Mutations in a minibinder against a putative Certrevirus phosphohydrolase

The starting design was a 71-residue minibinder that lay with its second and third helices against a largely helical face of its target, a putative metal dependent phosphohydrolase from an unclassified Certrevirus. All structures, and all gains, losses and neutral effects described here, were computed rather than measured.

Target sequence: MDDAYLQRHGLSSRVIDGITRLTKVKDQHPEHYLRGILESYDACRVKLADLRHNTDIRRLKGLREKDLQRMAKYHTMHTQIKDMIQWYENNPVLWYPHETAWERERDQYVEKIIKEFE

Starting design: MSEKEKEAIRLLEEIERKMKNSPYKNAKMIISMSKSYLNDIKTGKADDVEFILKFAQQLLEFVEKVEEESN

Folding the sequences together gives this model.
């Protein structure tokens, strides 16, 4: 599904941007995928809901070591996204003199999140 | 504090105790996850206590199996 298809069906560019950020690209570096999500409040909120829905440990009859590794990845990404959402909610763009100043602070916080989990 | 929160705390603390001196290769990762959820409950930041309780139940069962296999 591409941008032209989505526009032909009346979707706004904000919605298209969110879908694009959440769509994995073949051979994409995992850190690049995560950065794309963290740089958009909308993408963060959608990904958080997606993580909650698609990681239903209640259906497991017991954990195997590979299940533990999957749960660790889920936990890490869930924690990263919750932290970034909290930053967005504590730092509305309207509180900054310019949008570019806000974008610089956002990008610095994204780097902090990624560095903290390395 | 709810009963589910109290039970989740109990389980997470037990998991940490069992893994603290464990030779299991992923013990540090398990402790890290348990500490993170424990902090979420204790600071009021837990947004899905039912999930955390289920996670703790499943993880404790895993940890007990790891201990049993290690003698």
């Amino acid at each position: 599904m591409d941008d032209a298809y989505l526009q032909r069906h009346g979707l706004s560019s904000r919605v298209i941007d969110g879908i694009t950020r959440l769509t994995k690209v073949k051979d994409q570096h995992p850190e690049h995928y995560l950065r794309g999500i963290l740089e958009s409040y909308d993408a963060c909120r959608v990904k958080l809901a997606d993580l909650r829905h698609n990681t239903d440990i209640r259906r497991l009859k017991g954990l195997r070591e590979k299940d533990l590794q999957r749960m660790a990845k889920y936990h890490t990404m869930h924690t990263q996204i919750k932290d970034m959402i909290q930053w967005y909610e504590n730092n509305p763009v309207l509180w900054y003199p310019h949008e570019t100043a806000w974008e610089r602070e956002r990008d610095q916080y994204v780097e902090k999140i990624i560095k903290e989990f390395e | 504090m709810s009963e589910k929160e109290k039970e989740a705390i109990r389980l997470l603390e037990e998991i940490e105790r069992k893994m603290k001196n464990s030779p299991y290769k992923n013990a540090k990762m398990i402790i890290s996850m348990s500490k993170s959820y424990l902090n979420d409950i204790k600071t009021g930041k837990a947004d899905d206590v039912e999930f955390i309780l289920k996670f703790a139940q499943q993880l404790l069962e895993f940890v007990e199996k790891v201990e049993e296999e290690s003698n």

Binder M29, I30, M33, F55, L59 and F62 covered a nonpolar patch formed by target L63, L68, M71 and A72. Around it, binder K25, D40 and D47 made salt bridges with target E65, K82 and R52, respectively. Each mutant below was made from the running best and compared with it, and all mutations were in the binder.

The first mutant was N26D + M29V + S36H. Loop residue N26 had hydrogen-bonded to target E65, while in helix 2, M29 had covered target L68 and A72 and S36 had grazed target H75 and T79. The predicted effect was negative, and no reliable binding mode emerged. Aspartate may have repelled the target glutamate, and valine has less reach than methionine.

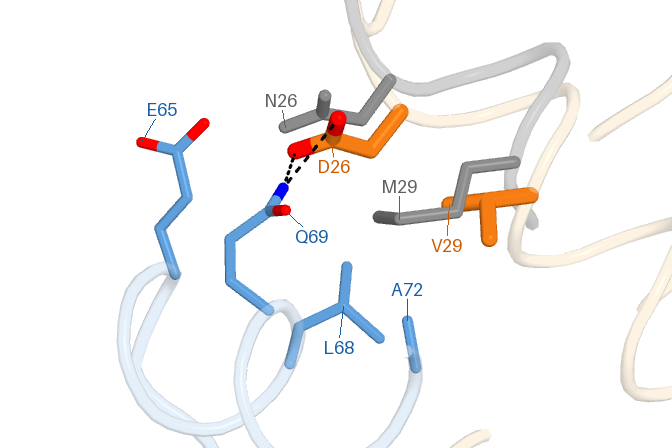
N26D and M29V near target E65, L68, Q69 and A72, with old side chains in gray, new ones in orange and target residues in blue. These views use one predicted model apiece and draw its polar contacts as dashes; the description keeps to bonds found in a majority of the models.

S36D + F51Y + F62Y changed the same serine and two helix 3 phenylalanines, F51 against target I57 and F62 against target L63, E65 and L68. With a positive predicted effect, this became the running best. D36 hydrogen-bonded to target H75, Y51 lay against target R52, and Y62 added target R64 to its neighbours. Binder D48 also gained a salt bridge with target R52. The added polar groups probably suited the charged rim of the site, although their contributions could not be separated.

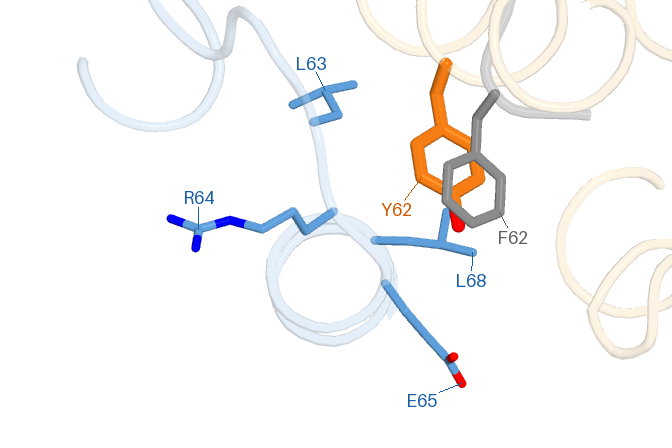
F62Y beside target L63, R64, E65 and L68.

Y51H + F55L + L59Y altered helix 3, where Y51 had met target R52 and both F55 and L59 had met target M71. The predicted effect was strongly negative, leaving the binder's placement uncertain. Exchanging large and small side chains may have spoiled the fit around the target methionine.

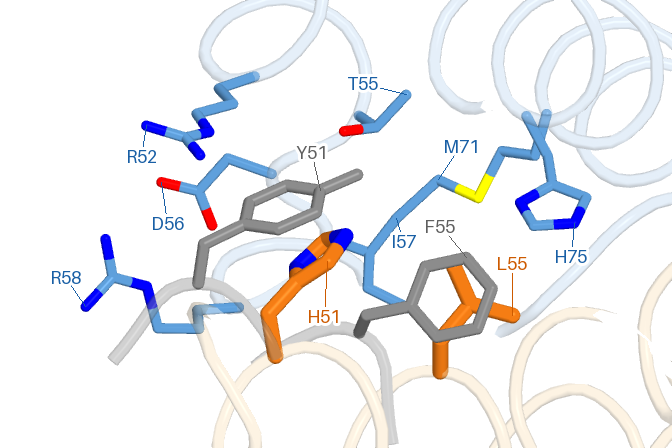
Y51H and F55L near target R52, I57, M71 and H75.

In Y24R + I30L + D36Q, loop residue Y24 had brushed target E65 and L68, I30 had rested on target L68, and D36 had bonded to target H75. A large negative effect was predicted. No dependable complex was obtained, but glutamine may have been too long for position 36.

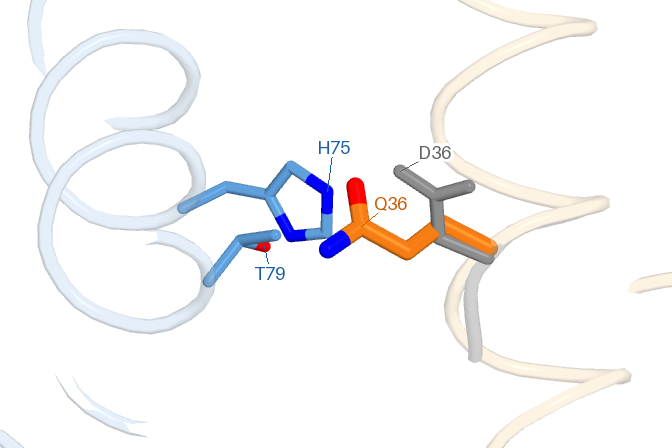
D36Q near target H75 and T79, overlaid on the earlier design's pose.

N26Q + Y51V + K65E replaced N26, which touched target E65 and L68, Y51 on target R52, and K65, which skimmed target G62 and L63 from helix 3. The predicted effect was markedly negative, with no settled pose. Valine offers little of the flat surface that a ring can lay against arginine, which may have contributed.

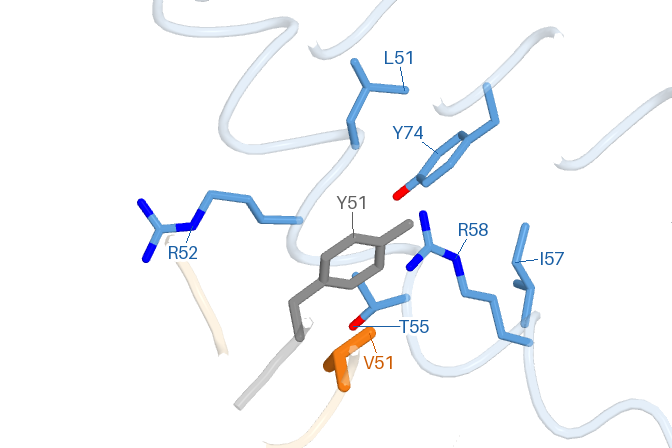
Y51V near target L51, R52, I57 and R58.

M33Q + K45Y + Y51W changed M33, which spanned target A72 and H75, loop residue K45, whose backbone bonded to target K82, and Y51 on target R52. Here the predicted effect was heavily negative and the pose unresolved. Glutamine may have been too polar for position 33, or tryptophan too large for position 51.

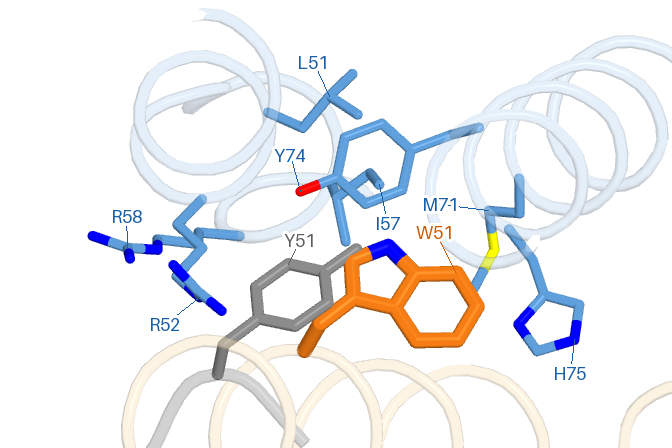
Y51W near target R52, I57, R58 and Y74, overlaid on the earlier design's pose.

I30M + D48E + Y62F involved I30 on target L68, the loop salt bridge from D48 to target R52, and Y62 along target L63, R64, E65 and L68. The effect was predicted to be negative. M30 kept its contact, but E48 touched target R52 without a salt bridge and F62 no longer reached target E65. These losses at the rim plausibly outweighed the contacts that binder Q58 gained with target L63 and the backbone of target L60.

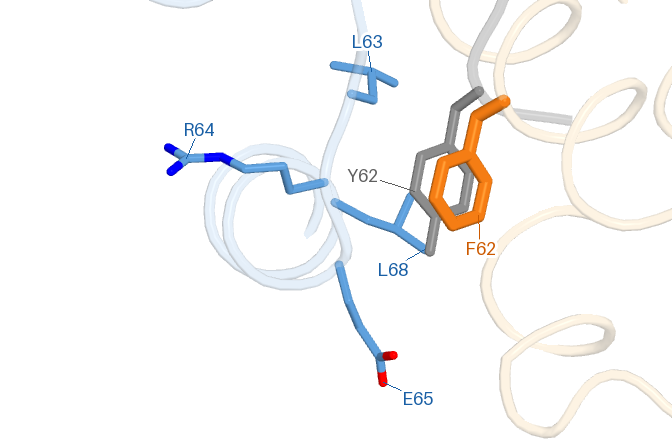
Y62F beside target L63, R64, E65 and L68.

Y24M + Y37S + Y51L exchanged three tyrosines: Y24 at the fringe of target E65 and L68, Y37 in helix 2 on target H75, and Y51 on target R52. The prediction was sharply negative and gave no trustworthy arrangement. Lost ring surface against the target histidine and arginine was a possible cause.

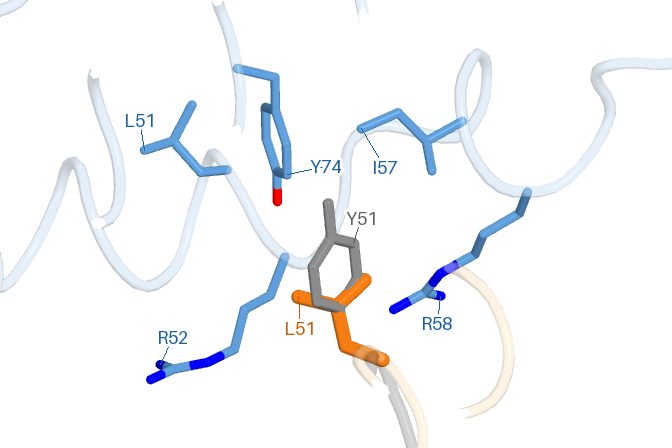
Y51L near target L51, R52, I57 and R58, overlaid on the earlier design's pose.

Before M33R + Y51P + Q58W, M33 had covered target A72 and H75, and Y51 had covered target R52. Q58, in helix 3, had touched target I57, R58 and L60 and bonded to the backbone of the isoleucine. The predicted effect was large and negative, and the binder found no clear position. Proline may have distorted helix 3, while arginine put a charge into a largely nonpolar contact.

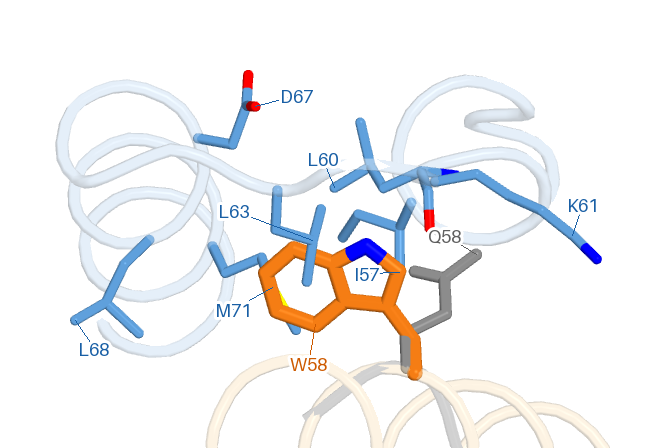
Q58W near target I57, L60, L63 and M71, overlaid on the earlier design's pose.

D36W + E61V + K65H replaced the aspartate bonded to target H75 and two helix 3 residues in marginal contact, E61 with target L60 and K65 with target G62 and L63. A strongly negative effect was computed, without a reliable pose. As with histidine and glutamine earlier, the larger side chain at 36 may have crowded the target helix.

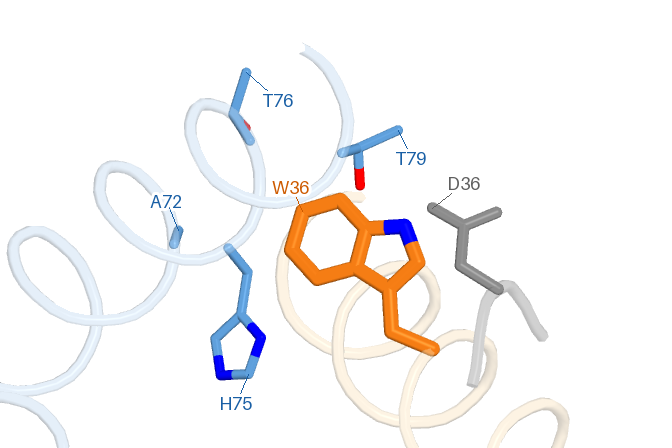
D36W near target A72, H75, T76 and T79.

D36S + Y37H + Q58M changed D36 and Y37, both on target H75, and Q58, beside target I57, R58 and L60. The predicted effect was about neutral, so the running best was kept. S36 still hydrogen-bonded to target H75 and H37 still lay against it. M58 gave up the backbone bond but touched target I57, L60, G62 and L63, and binder D48 lost its salt bridge. Gains and losses may have cancelled.

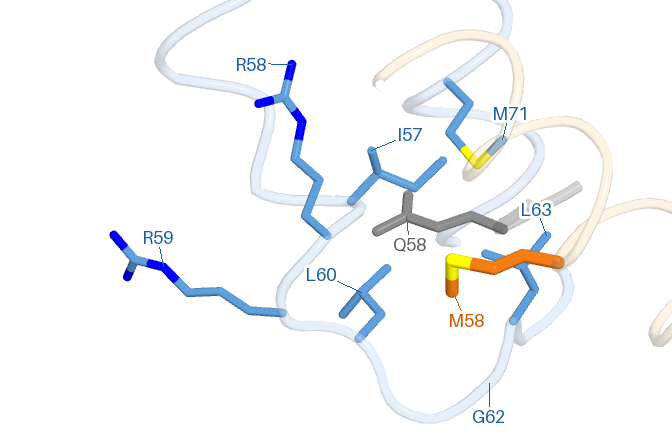
Q58M near target I57, L60, G62 and L63.

Y37F + D48S + Y51K altered Y37 on target H75 along with D48 and Y51, both partners of target R52. The predicted effect was severely negative, and the complex was poorly defined. Removing an acid and adding a lysine beside the target arginine probably replaced attraction with repulsion.

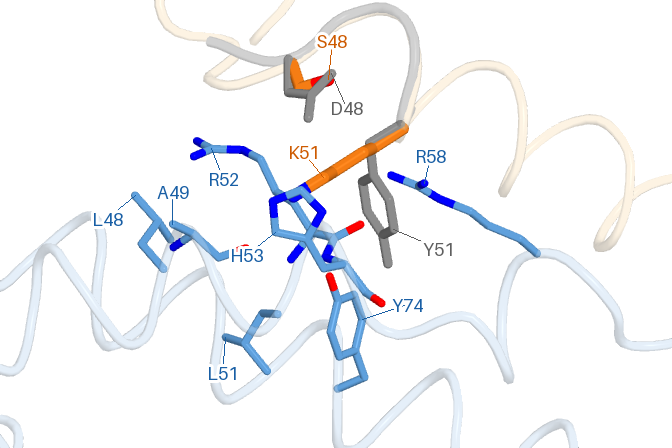
Y51K and D48S near target L51, R52, H53 and R58, overlaid on the earlier design's pose.

In K25R + Y51A + F55V, loop residue K25 had paired with target E65, and Y51 and F55 had rested on target R52 and M71, respectively. This gave a large negative predicted effect and no convincing pose. The charge at 25 was preserved, so the loss of both rings seemed the likelier cause.

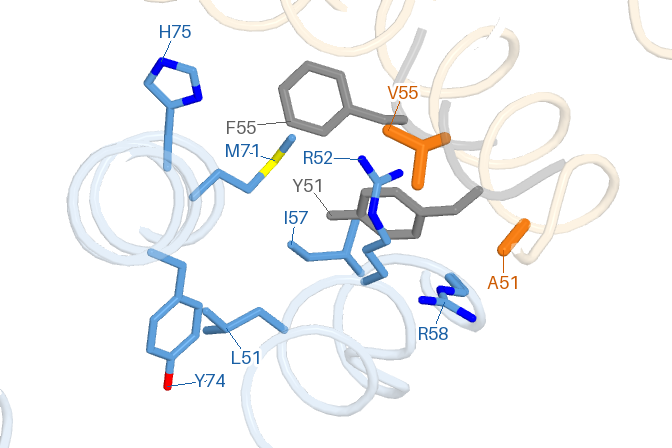
Y51A and F55V near target R52, I57, M71 and H75.

M33Y + D36Y + Y37I changed three helix 2 residues that surrounded target H75, with M33 also touching target A72. The predicted effect was deeply negative. The binder could not be placed with confidence, perhaps because tyrosines at 33 and 36 kept the facing helices apart.

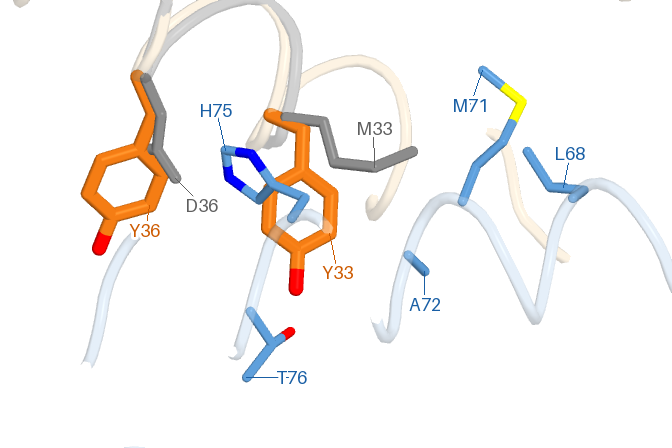
M33Y and D36Y near target L68, M71, A72 and H75, overlaid on the earlier design's pose.

D36Y + Q58N + L59Y replaced D36 on target H75, Q58 by target I57, R58 and L60, and L59 on target M71. The calculation returned a strongly negative effect and an uncertain pose. Tyrosine at 36 and at 59 had each appeared in an unfavorable mutant before, consistent with limited room at either site.

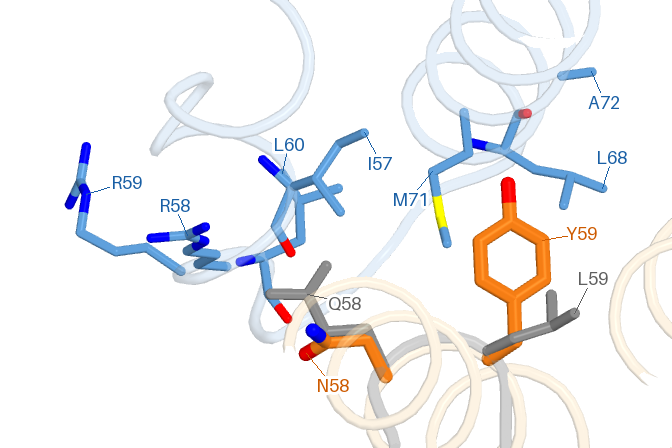
Q58N and L59Y near target I57, R58, L60 and M71, overlaid on the earlier design's pose.

Y37L + Y51G + Y62I removed the rings lying against target H75, target R52, and target L63, R64, E65 and L68, respectively. The predicted effect was very negative, with no credible complex. The replacements probably covered too little surface, and glycine may also have weakened helix 3.

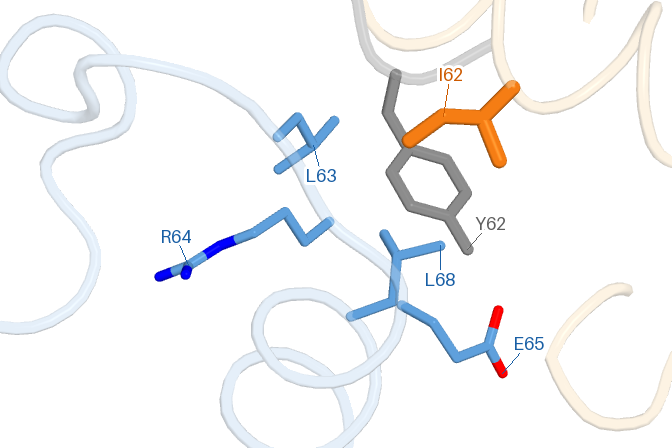
Y62I beside target L63, R64, E65 and L68.

I31V + Y37H + Q58Y changed I31, a helix 2 residue without lasting target contact, Y37 on target H75, and Q58 beside target I57, R58 and L60. The predicted effect was strongly positive, and the mutant became the running best. V31 made no lasting contact either, H37 stayed on target H75, and Y58 lay against target I57 and R58 without the backbone bond. Since Y37->H had also occurred in the neutral mutant, the new ring at 58 was a plausible source of the gain, though it was never tested alone.

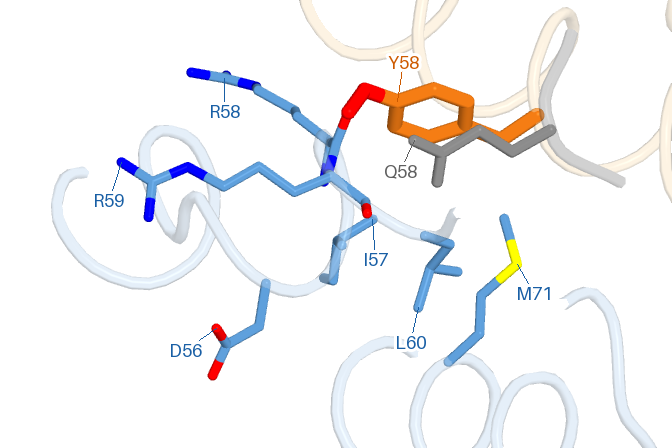
Q58Y near target I57, R58, L60 and M71.

M33S + K54W + Y58R replaced M33 on target A72 and H75, K54 in helix 3, which by then had no persistent contact, and Y58 on target I57 and R58. A large negative effect was predicted. The binder shifted: S33 lost touch with the target, W54 took over target I57 and R58, and binder R58 met target L63. Binder D36 lost its hydrogen bond, and binder D40 traded its salt bridge for a hydrogen bond to target H75. A ring at 54 apparently could not make up for the losses at 33 and 58.

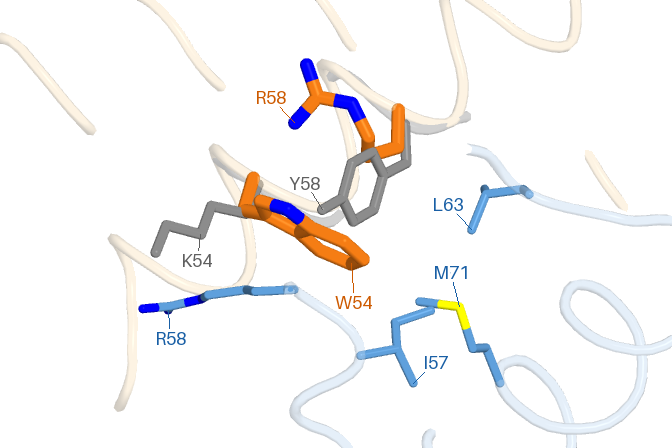
Y58R and K54W near target I57, R58, L63 and M71, with the old binder overlaid on the new pose.

The best design overall therefore carried I31->V + S36->D + Y37->H + F51->Y + Q58->Y + F62->Y. Relative to the start, the predicted effect was strongly positive, and the interface was modelled with confidence.

Final design: MSEKEKEAIRLLEEIERKMKNSPYKNAKMIVSMSKDHLNDIKTGKADDVEYILKFAQYLLEYVEKVEEESN

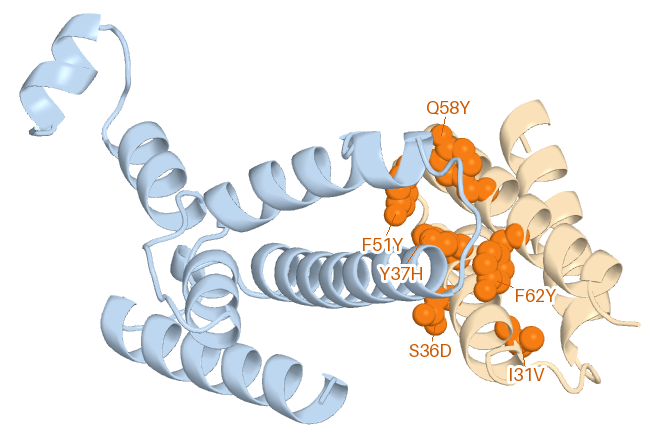
The final complex, with the target in pale blue, the binder in pale orange and side chains that differ from the start as orange spheres.

Because mutations always came in groups, the preferences at single positions remained inferences. The predictions favored a nonpolar centre, with binder M29, I30 and M33 over target L68 and A72, and binder F55 and L59 on target M71. Beside target H75, they favored a small hydrogen-bonding residue at binder position 36 (aspartate, with serine tolerated) and histidine or tyrosine at 37. Along helix 3, they favored tyrosines at 51, 58 and 62, where the target offered R52, I57 with R58, and L63 with R64 and L68, respectively. At the rim, the preferred design kept binder K25 and N26 facing target E65, and binder D40, D47 and D48 facing target K82 and R52.

The predictions argued against bulk at binder positions 36 and 59, smaller side chains at 55, replacing methionine at 33 or tyrosine at 51, and placing like charges next to target R52 or E65.